# Mutating a nanobody against dynein light chain

The target is dynein light chain from leotiomyceta: MASEKSDTHKQEAQIKSADMSEEMQQEAIEVATMAMEQFTIEKDIAQYIKKEFDSRKGATWHCIVGRNFGSFVTHETKHFIYFYLGHCAILLFKTQ

The starting nanobody, numbered sequentially like the target, is: EVQLVESGGGLVQAGGSLRLSCVASGITISDHLTAWYRQPPGNERDWVATIFGELILYADSVKGRFTVSRDNAKNTLYLQMNSLEPEDTATYYCWDEQSDIWGQGTLVTVSS

Predicted starting complex, target first:
């Protein structure tokens, strides 16, 4: 019996949309990975990512984590990334 | 002190509608990212919807049935819930991102 085990903690990131440098996109994925290693509740994951970006990049960042998002209006978001990591949909963006 | 107070929950038959309210104090709700979450019996809190300025996002499970809105003059967040299903049964919470404060919750029970 072949049992396919990909038991690494590495999760595939699928970037859906972004308005930030590729370097910052990778940093968002890394921070989100760290958050998901520590927390399972969507709000806790979101708050970790937000607080980490506030600390590293200056205020003010916002993060939303869910399983799937519908369409959204992005004209109020600045410097944003929308991506999937594992089963989480993540929107991270900066405002003034 | 930041406070969020939900109301409007109750017992409703499947297919029915309810409107939840969340009155905020200590923050100006129009300046904040705020959200509705729900906790089904015996489960964790799940994200339902977020509003921040004109940005509005919904969980797929509620999209097309629920509408979030706010009244800035009353500093109140609303969740209009239509076409309710038994799986919508949960305690509904509003949440403010900046303060990380929850309301006390309001129970919605949807019977078949």
């Amino acid at each position: 019996m072949a049992s396919e085990k990909s038991d690494t903690h590495k999760q595939e990131a699928q970037i859906k949309s972004a308005d930030m440098s590729e370097e910052m996109q990778q940093e968002a994925i890394e921070v989100a990975t760290m958050a998901m290693e520590q927390f399972t509740i969507e709000k806790d994951i979101a708050q970790y990512i937000k607080k980490e970006f506030d600390s590293r990049k200056g205020a003010t960042w916002h993060c939303i984590v869910g399983r799937n998002f519908g369409s959204f209006v992005t004209h109020e978001t600045k410097h944003f990334i929308y991506f999937y990591l594992g089963h989480c949909a993540i929107l991270l963006f900066k405002t003034q | 002190e930041v406070q969020l107070v939900e109301s409007g929950g109750g017992l409703v038959q499947a297919g029915g509608s309810l409107r939840l309210s969340c009155v905020a104090s200590g923050i100006t709700i129009s300046d904040h990212l705020t959200a509705w979450y729900r906790q089904p019996p015996g489960n964790e809190r799940d994200w339902v919807a977020t509003i921040f300025g004109e940005l509005i996002l919904y969980a797929d499970s509620v999209k097309g049935r629920f509408t979030v809105s706010r009244d800035n003059a009353k500093n109140t967040l609303y969740l209009q819930m239509n076409s309710l299903e038994p799986e919508d049964t949960a305690t509904y919470y509003c949440w403010d991102e900046q303060s990380d404060i929850w309301g006390q919750g309001t129970l919605v029970t949807v019977s078949s």

All structures and binding changes here are computed, and none has been confirmed by measurement.

## T50D, A59P and E97S

If the binder carried T50D, A59P and E97S, would its predicted binding get stronger?

No, it would fall far below that of the reference, the best design so far, which is the starting nanobody. In the reference, Thr50 of CDR2 packs on the target's Ile64, and Ala59 grazes its Asn68. Glu97 of CDR3 lies against the target's Lys50 and hydrogen-bonds to its His62 and Gln47.

The mutant cannot be placed confidently on the target. A charge beside isoleucine, a proline constraining the backbone and a shortened residue 97 could each be responsible.

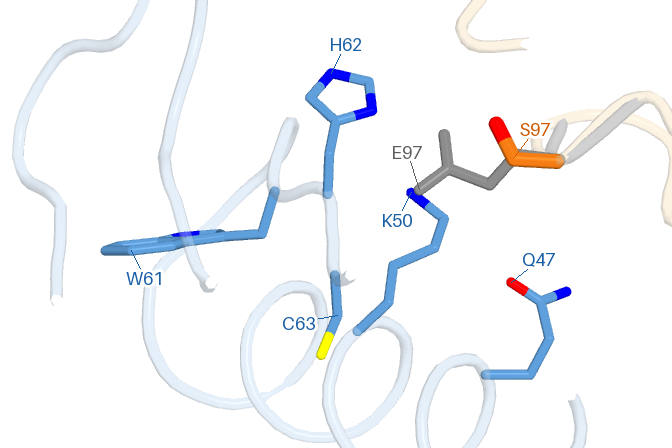
E97S laid onto the reference pose near target Gln47, Lys50 and His62, with the old side chain gray, the new one orange and target residues blue. Each close-up shows one of several predicted models, with close polar atoms joined by dashes; the text follows the consensus of the predictions, so the two can differ.

## G53V, E54G and Y58L

Should I prioritize G53V, E54G and Y58L when choosing which binders to make?

There is no particular reason to, as predicted binding is about unchanged. Position 53 makes no lasting contact as glycine or valine. Gly54 gives up glutamate's hydrogen bond to the target's His75, but also removes a negative charge near its Glu76. Leu58 lacks the backbone hydrogen bond between Tyr58 and the target's Gly70. Losses and gains in CDR2 may cancel, and the reference stays.

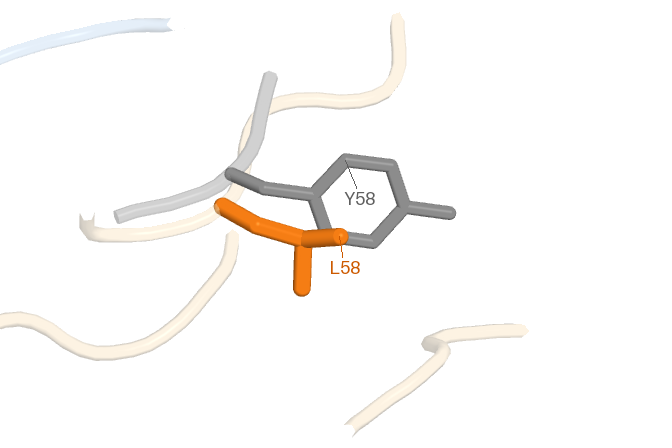
Y58L, with no target residue close enough to be drawn.

## L55F

Does L55F make this nanobody a weaker binder in the prediction?

Yes, weaker. Leu55 in CDR2 rests on the target's Val73 and Phe93. Phenylalanine keeps Phe93 and trades Val73 for Phe72 and Thr74. These contacts look reasonable and do not explain the drop, though the ring may fit poorly among its present binder neighbors.

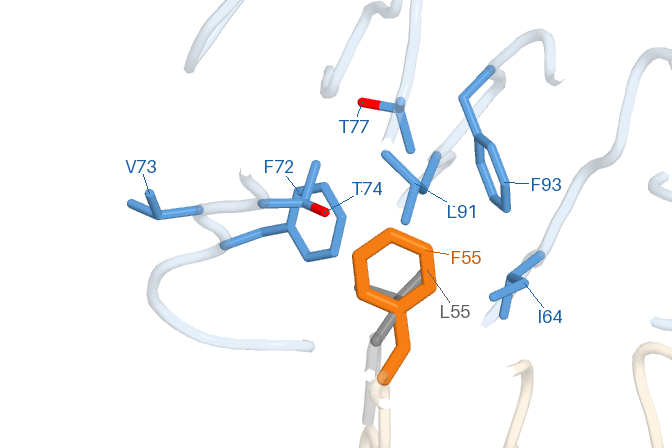
L55F among target Phe72, Val73, Thr74 and Phe93.

## L33Y, G53S and D100E

Is the mutant with L33Y, G53S and D100E expected to bind less or more avidly than the reference?

Far less avidly, and its position on the target is uncertain. Leu33 in CDR1 packs on the target's His62 and Ile64, where tyrosine may be too bulky. Asp100 in CDR3 forms a salt bridge with the target's Lys43, and glutamate keeps the charge but changes its reach. Gly53 has no stable contact to lose. No single mutation can be blamed.

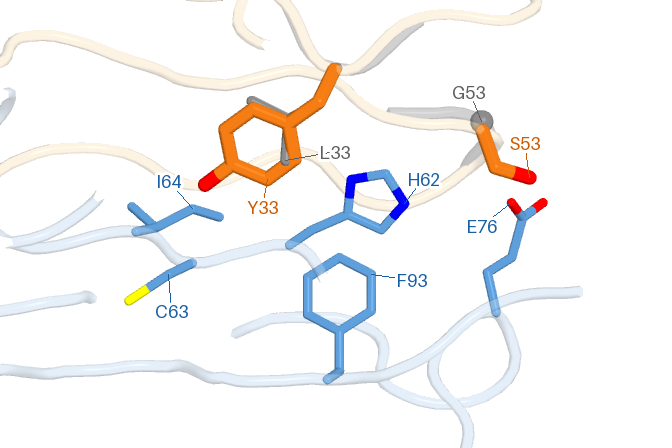
L33Y and G53S laid onto the reference pose near target His62, Ile64, Glu76 and Phe93.

## L55G

How does L55G change predicted binding?

It erodes it. Leucine packs on the target's Val73 and Phe93, whereas glycine only skims the stretch from Phe72 to Thr74. Removing the side chain probably leaves a hydrophobic patch uncovered and may loosen CDR2.

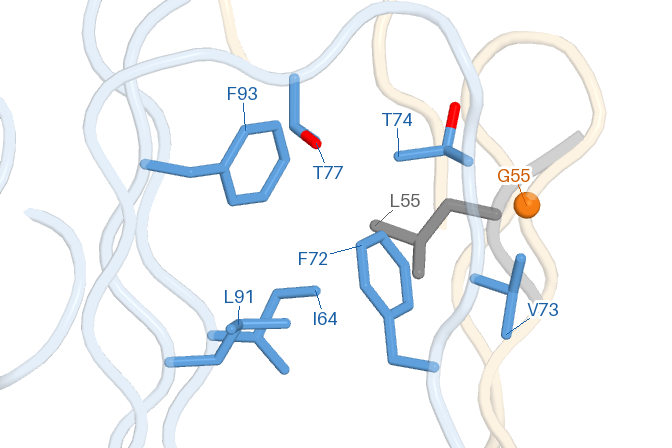
L55G near target Phe72, Val73, Thr74 and Phe93.

## F52L, E54G and L57K

Does modelled binding survive F52L, E54G and L57K intact?

No, it weakens sharply, and no reliable pose emerges. In the reference, Phe52 covers the target's His62, Phe93 and Thr95, Glu54 bonds to its His75, and Leu57 sits against its Ile64, Phe69 and Phe72. Lysine is a natural suspect because burying a charge among those last residues is costly, but it is not tested alone.

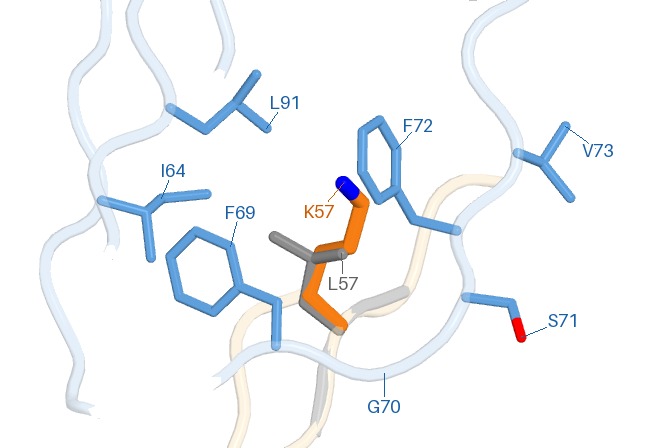
L57K laid onto the reference pose beside target Ile64, Phe69 and Phe72.

## L55P and L57A

If the binder carried L55P and L57A, would its predicted binding get stronger?

No, it would be much weaker, with no dependable pose. Together the two CDR2 leucines cover the target's Ile64, Phe69, Phe72, Val73 and Phe93. Both replacements offer less hydrophobic surface, and proline may also distort the loop.

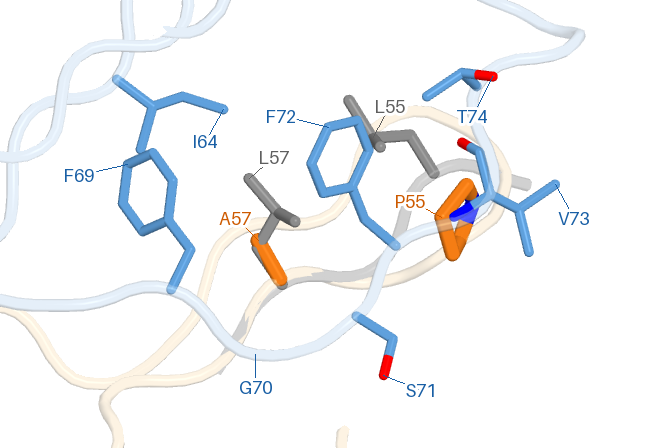
L57A and L55P laid onto the reference pose near target Ile64, Phe69, Phe72 and Val73.

## F52L, I56R and L57I

Should I prioritize F52L, I56R and L57I?

Yes, predicted binding rises, and this mutant becomes the reference. Leu52 keeps the target's His62 and Phe93 but lets go of Thr95. Arg56, like the isoleucine it replaces, hardly reaches the target's Phe72. Ile57 touches the target's Ile64, Phe69 and Leu91 only lightly, where leucine packed firmly on Ile64, Phe69 and Phe72. The binder's Leu33 also loses the target's Ile64.

This thinner packing does not account for the gain, which belongs to the three CDR2 mutations as a set.

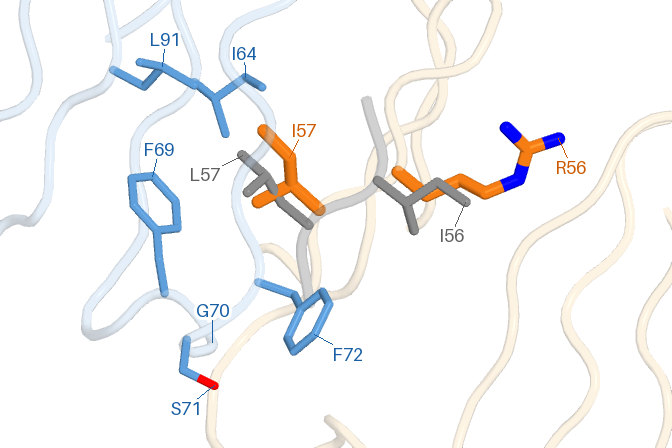
L57I and I56R near target Ile64, Phe69, Phe72 and Leu91.

## D31N

Does D31N make the new reference a weaker binder in the prediction?

No, binding stays about the same, and the mutation is not kept. Neither aspartate nor asparagine at this CDR1 position holds a contact with the target, so the charge probably matters little.

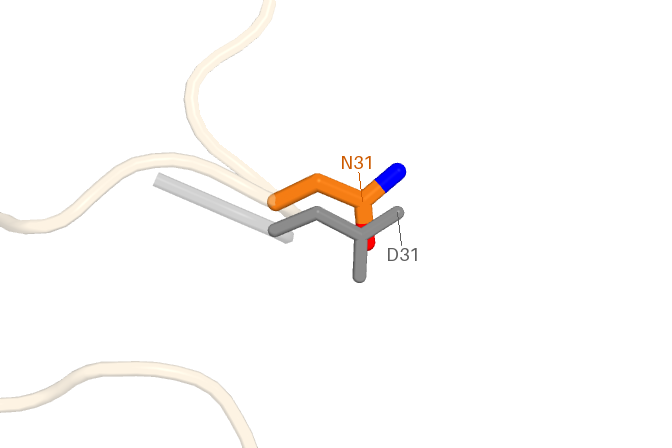
D31N, with no target residue near enough to be drawn.

## L55I, R56F and Y58R

Is the mutant with L55I, R56F and Y58R expected to bind less or more avidly than the reference?

Much less avidly. Leu55 packs on the target's Phe93, but Ile55 lies against its Glu76, a poorer partner for a hydrophobic side chain. Phe56 loses arginine's faint touch on the target's Phe72. Arg58 preserves the backbone bond to the target's Gly70, although the binder's Lys63 comes away from that residue. Uncovering Phe93 is one plausible cause among these changes.

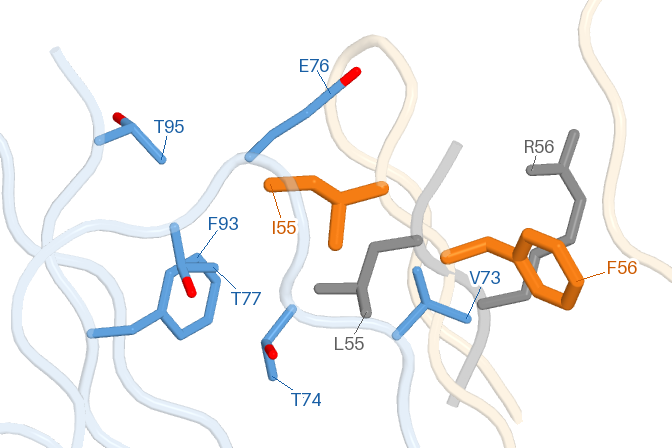
L55I and R56F near target Val73, Glu76 and Phe93.

## E97D

How does E97D change predicted binding?

It erodes it severely. Glu97 packs on the target's Lys50 and hydrogen-bonds to its His62. Aspartate, one carbon shorter, loses that bond and merely brushes Lys50 and Gln47. The binder's Asp100 gains a hydrogen bond to Gln47, but its Trp95 leaves that residue and its Lys63 leaves the target's Gly70. Since the charge is unchanged, reach appears to matter here.

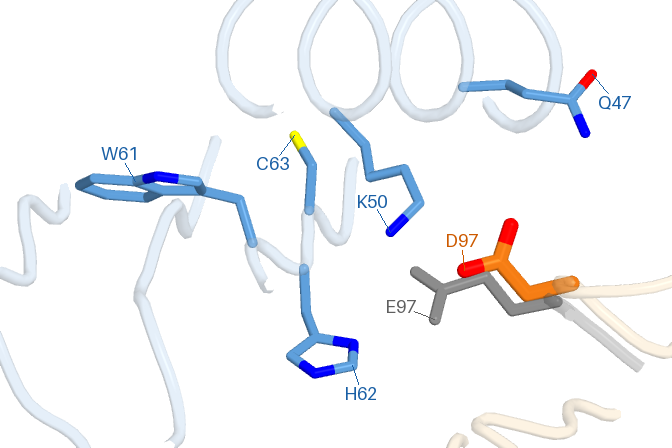
E97D near target Gln47, Lys50 and His62.

## E54K and A59Y

Does modelled binding survive E54K and A59Y intact?

Yes, and it improves greatly, making this mutant the reference. Glu54 scarcely meets the target's Glu76, while Lys54 packs on it and hydrogen-bonds to it through the binder's backbone. Where Ala59 only grazed the target, Tyr59 packs on its Arg67 and Asn68 and hydrogen-bonds to Arg67. Elsewhere in the binder, Leu33 regains the target's Ile64, Asp60 shifts its packing from Asn68 to Gly70, and Lys63 loses a bond to Ser71.

A positive charge beside an acidic residue and a ring that spans a gap could both help, but their shares cannot be separated.

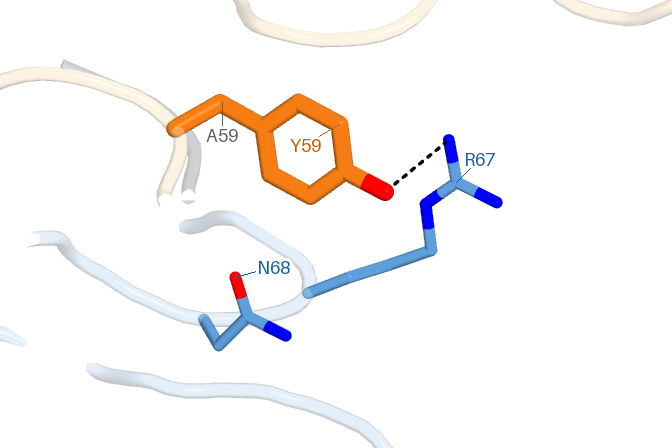
A59Y beside target Arg67 and Asn68.

## I57L

If the binder carried I57L, would its predicted binding get stronger?

No, it would weaken. In this reference, Ile57 packs on the target's Phe69 and Phe72. Leucine keeps both and adds Ile64, so lost contact is not the explanation. Isoleucine's branching near the backbone may better suit the shape of CDR2.

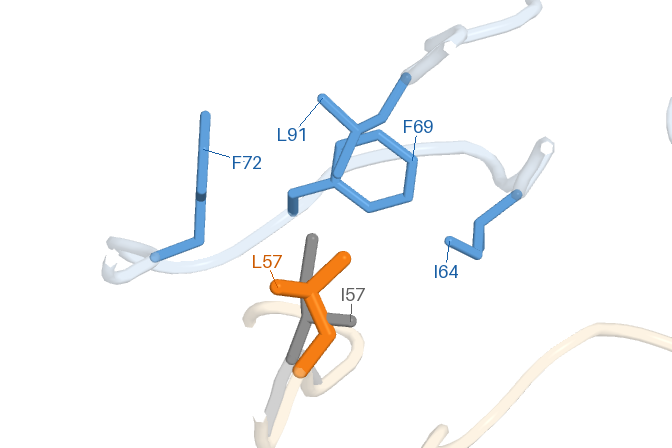
I57L beside target Ile64, Phe69 and Phe72.

## L33F

Should I prioritize L33F?

No, predicted binding falls. Phenylalanine keeps leucine's contacts with the target's His62 and Ile64 and adds Phe93. The binder's Ile57 and Asp60 also gain packing. However, its Trp47 loses the target's Gly66, and its Trp95 and Glu97 both lose their hold on Gln47. The larger ring may push the nanobody into a less favorable seating.

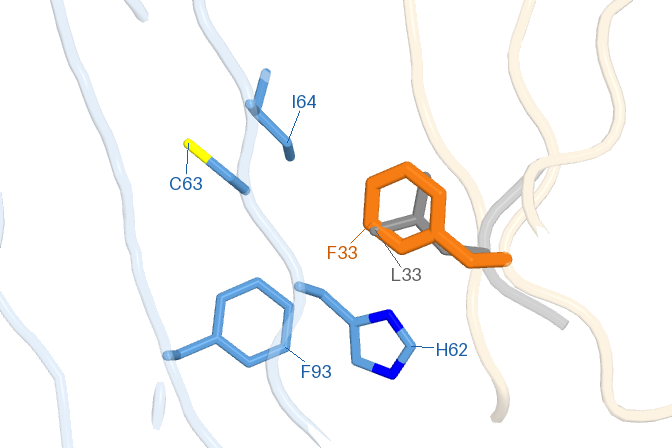
L33F against target His62, Ile64 and Phe93.

## L52H and D100I

Do L52H and D100I make this nanobody a weaker binder in the prediction?

Yes, far weaker, and the model cannot settle on a pose. Histidine puts a polar ring where Leu52 packs on the target's His62 and Phe93. Isoleucine cannot replace the salt bridge from Asp100 to the target's Lys43. Either change, or both, could drive the loss.

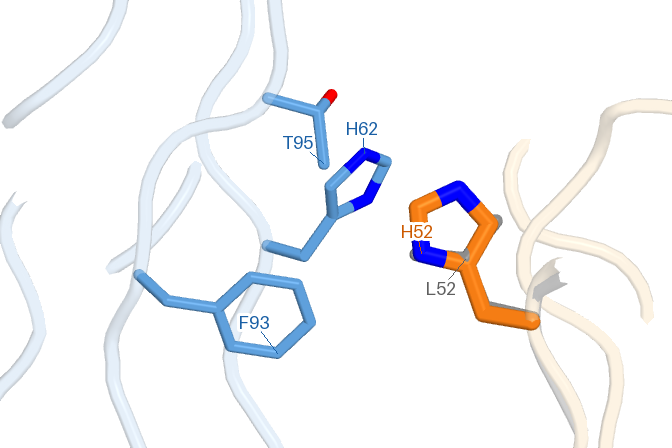
L52H laid onto the reference pose near target His62, Phe93 and Thr95.

## L55F

Is the L55F mutant of the current reference expected to bind less or more avidly?

More avidly, and it becomes the reference. Leu55 packs only on the target's Phe93, while Phe55 spreads across Phe72, Val73, Thr74, Leu91 and Phe93. The binder's Leu33 gives up the target's Ile64.

The same mutation lowered predicted binding in the starting nanobody. Positions 52, 54, 56, 57 and 59 have since changed, and the smaller Leu52, which shares the target's Phe93, may now leave room for the ring.

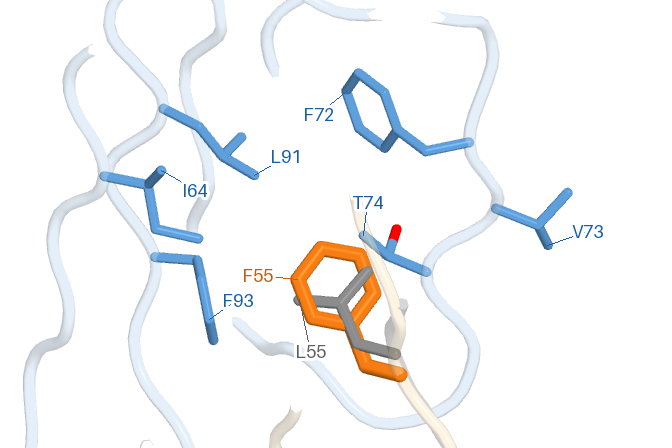
L55F among target Phe72, Val73, Thr74, Leu91 and Phe93.

## R56Y, Y58F and E97Q

How do R56Y, Y58F and E97Q change predicted binding?

They erode it badly. Tyr56 stays as peripheral as arginine, and Phe58 keeps the backbone bond to the target's Gly70. Gln97 still meets the target's Gln47 and Lys50, but bonds to the backbone of Cys63 instead of to His62. The binder's Lys63 also loses its bond to the target's Ser71. Removing the negative charge near Lys50 and His62 may be costly, though the other mutations could contribute.

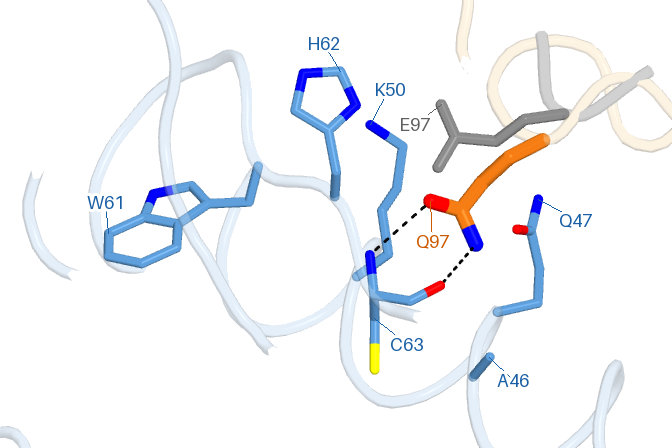
E97Q near target Gln47, Lys50, His62 and Cys63.

## F55Y and I57W

Does modelled binding survive F55Y and I57W intact?

No, it drops steeply. Tyr55 keeps the target's Val73 and reaches His75, but abandons the rest of phenylalanine's patch. Trp57 leaves the target's Phe69 and Phe72, where isoleucine sat, for Ile64, Leu91 and Phe93. Tryptophan seems to intrude on the space used by residue 55, and the added hydroxyl may also suit that greasy surface poorly.

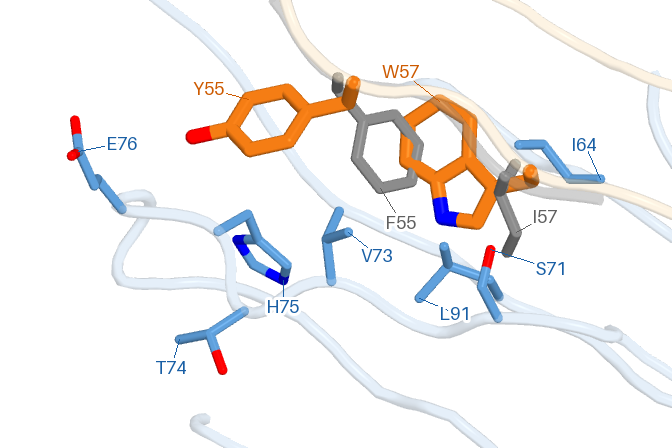
F55Y and I57W near target Ile64, Val73, His75 and Leu91.

## L52S and F55L

If the binder carried L52S and F55L, would its predicted binding get stronger?

No, it would be far weaker. Ser52 loses the target's His62 and Phe93 and only skims its Glu76. Leu55 retains just Phe93 from phenylalanine's broad footprint. The binder's Asp60 and Lys63 also lose contacts with the target's Gly70 and Ser71, respectively. Shrinking both side chains probably leaves the hydrophobic patch poorly covered.

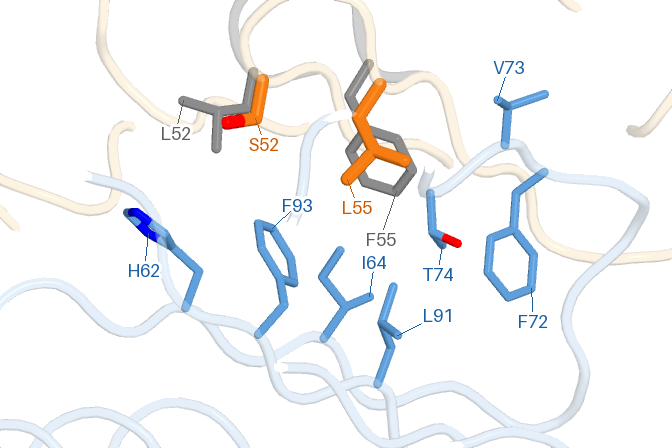
F55L and L52S near target His62, Phe72, Leu91 and Phe93.

## The resulting design

The best design carries F52L, E54K, L55F, I56R, L57I and A59Y, all in CDR2. It has a confidently modelled interface and is predicted to bind far better than the starting nanobody.

Its sequence is: EVQLVESGGGLVQAGGSLRLSCVASGITISDHLTAWYRQPPGNERDWVATILGKFRIYYDSVKGRFTVSRDNAKNTLYLQMNSLEPEDTATYYCWDEQSDIWGQGTLVTVSS

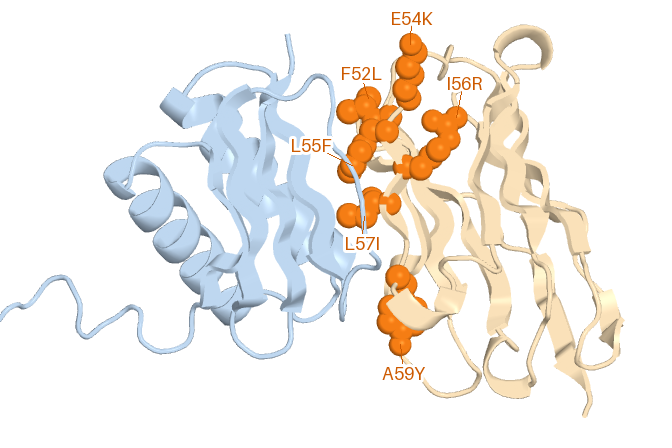
The final complex, with the target pale blue, the binder pale orange and side chains that differ from the start as orange spheres.

## What does this target want from a binder?

The predictions favor well-fitted hydrophobic cover over the target's His62, Ile64, Phe69, Phe72, Leu91 and Phe93. The binder supplies it through Leu33, Leu52, Phe55 and Ile57, alongside Trp47 and Thr50. Leucine is preferred to phenylalanine at 33, isoleucine to leucine at 57, and phenylalanine pays off at 55 only with suitable neighbors.

On the polar side, they favor keeping the full length of Glu97 against the target's Lys50 and His62, and Asp100 paired with its Lys43, which the binder's Tyr37, Trp95 and Trp102 also contact. Lys54 and Tyr59 are favored as a pair. Tyr59 packs on the target's Arg67 and Asn68, while Lys54 holds no steady contact in the final model. Binder residues 58, 60 and 63 hydrogen-bond along the target's loop from Asn68 to Ser71.

The predictions argue against shortening residue 97, stripping the side chain from 55 or enlarging 33. On the less direct evidence of combined mutations, they also disfavor polar residues at 52 and charged, tiny or very bulky ones at 57. Extra contacts alone do not ensure better predicted binding, so each side chain is best judged together with its neighbors.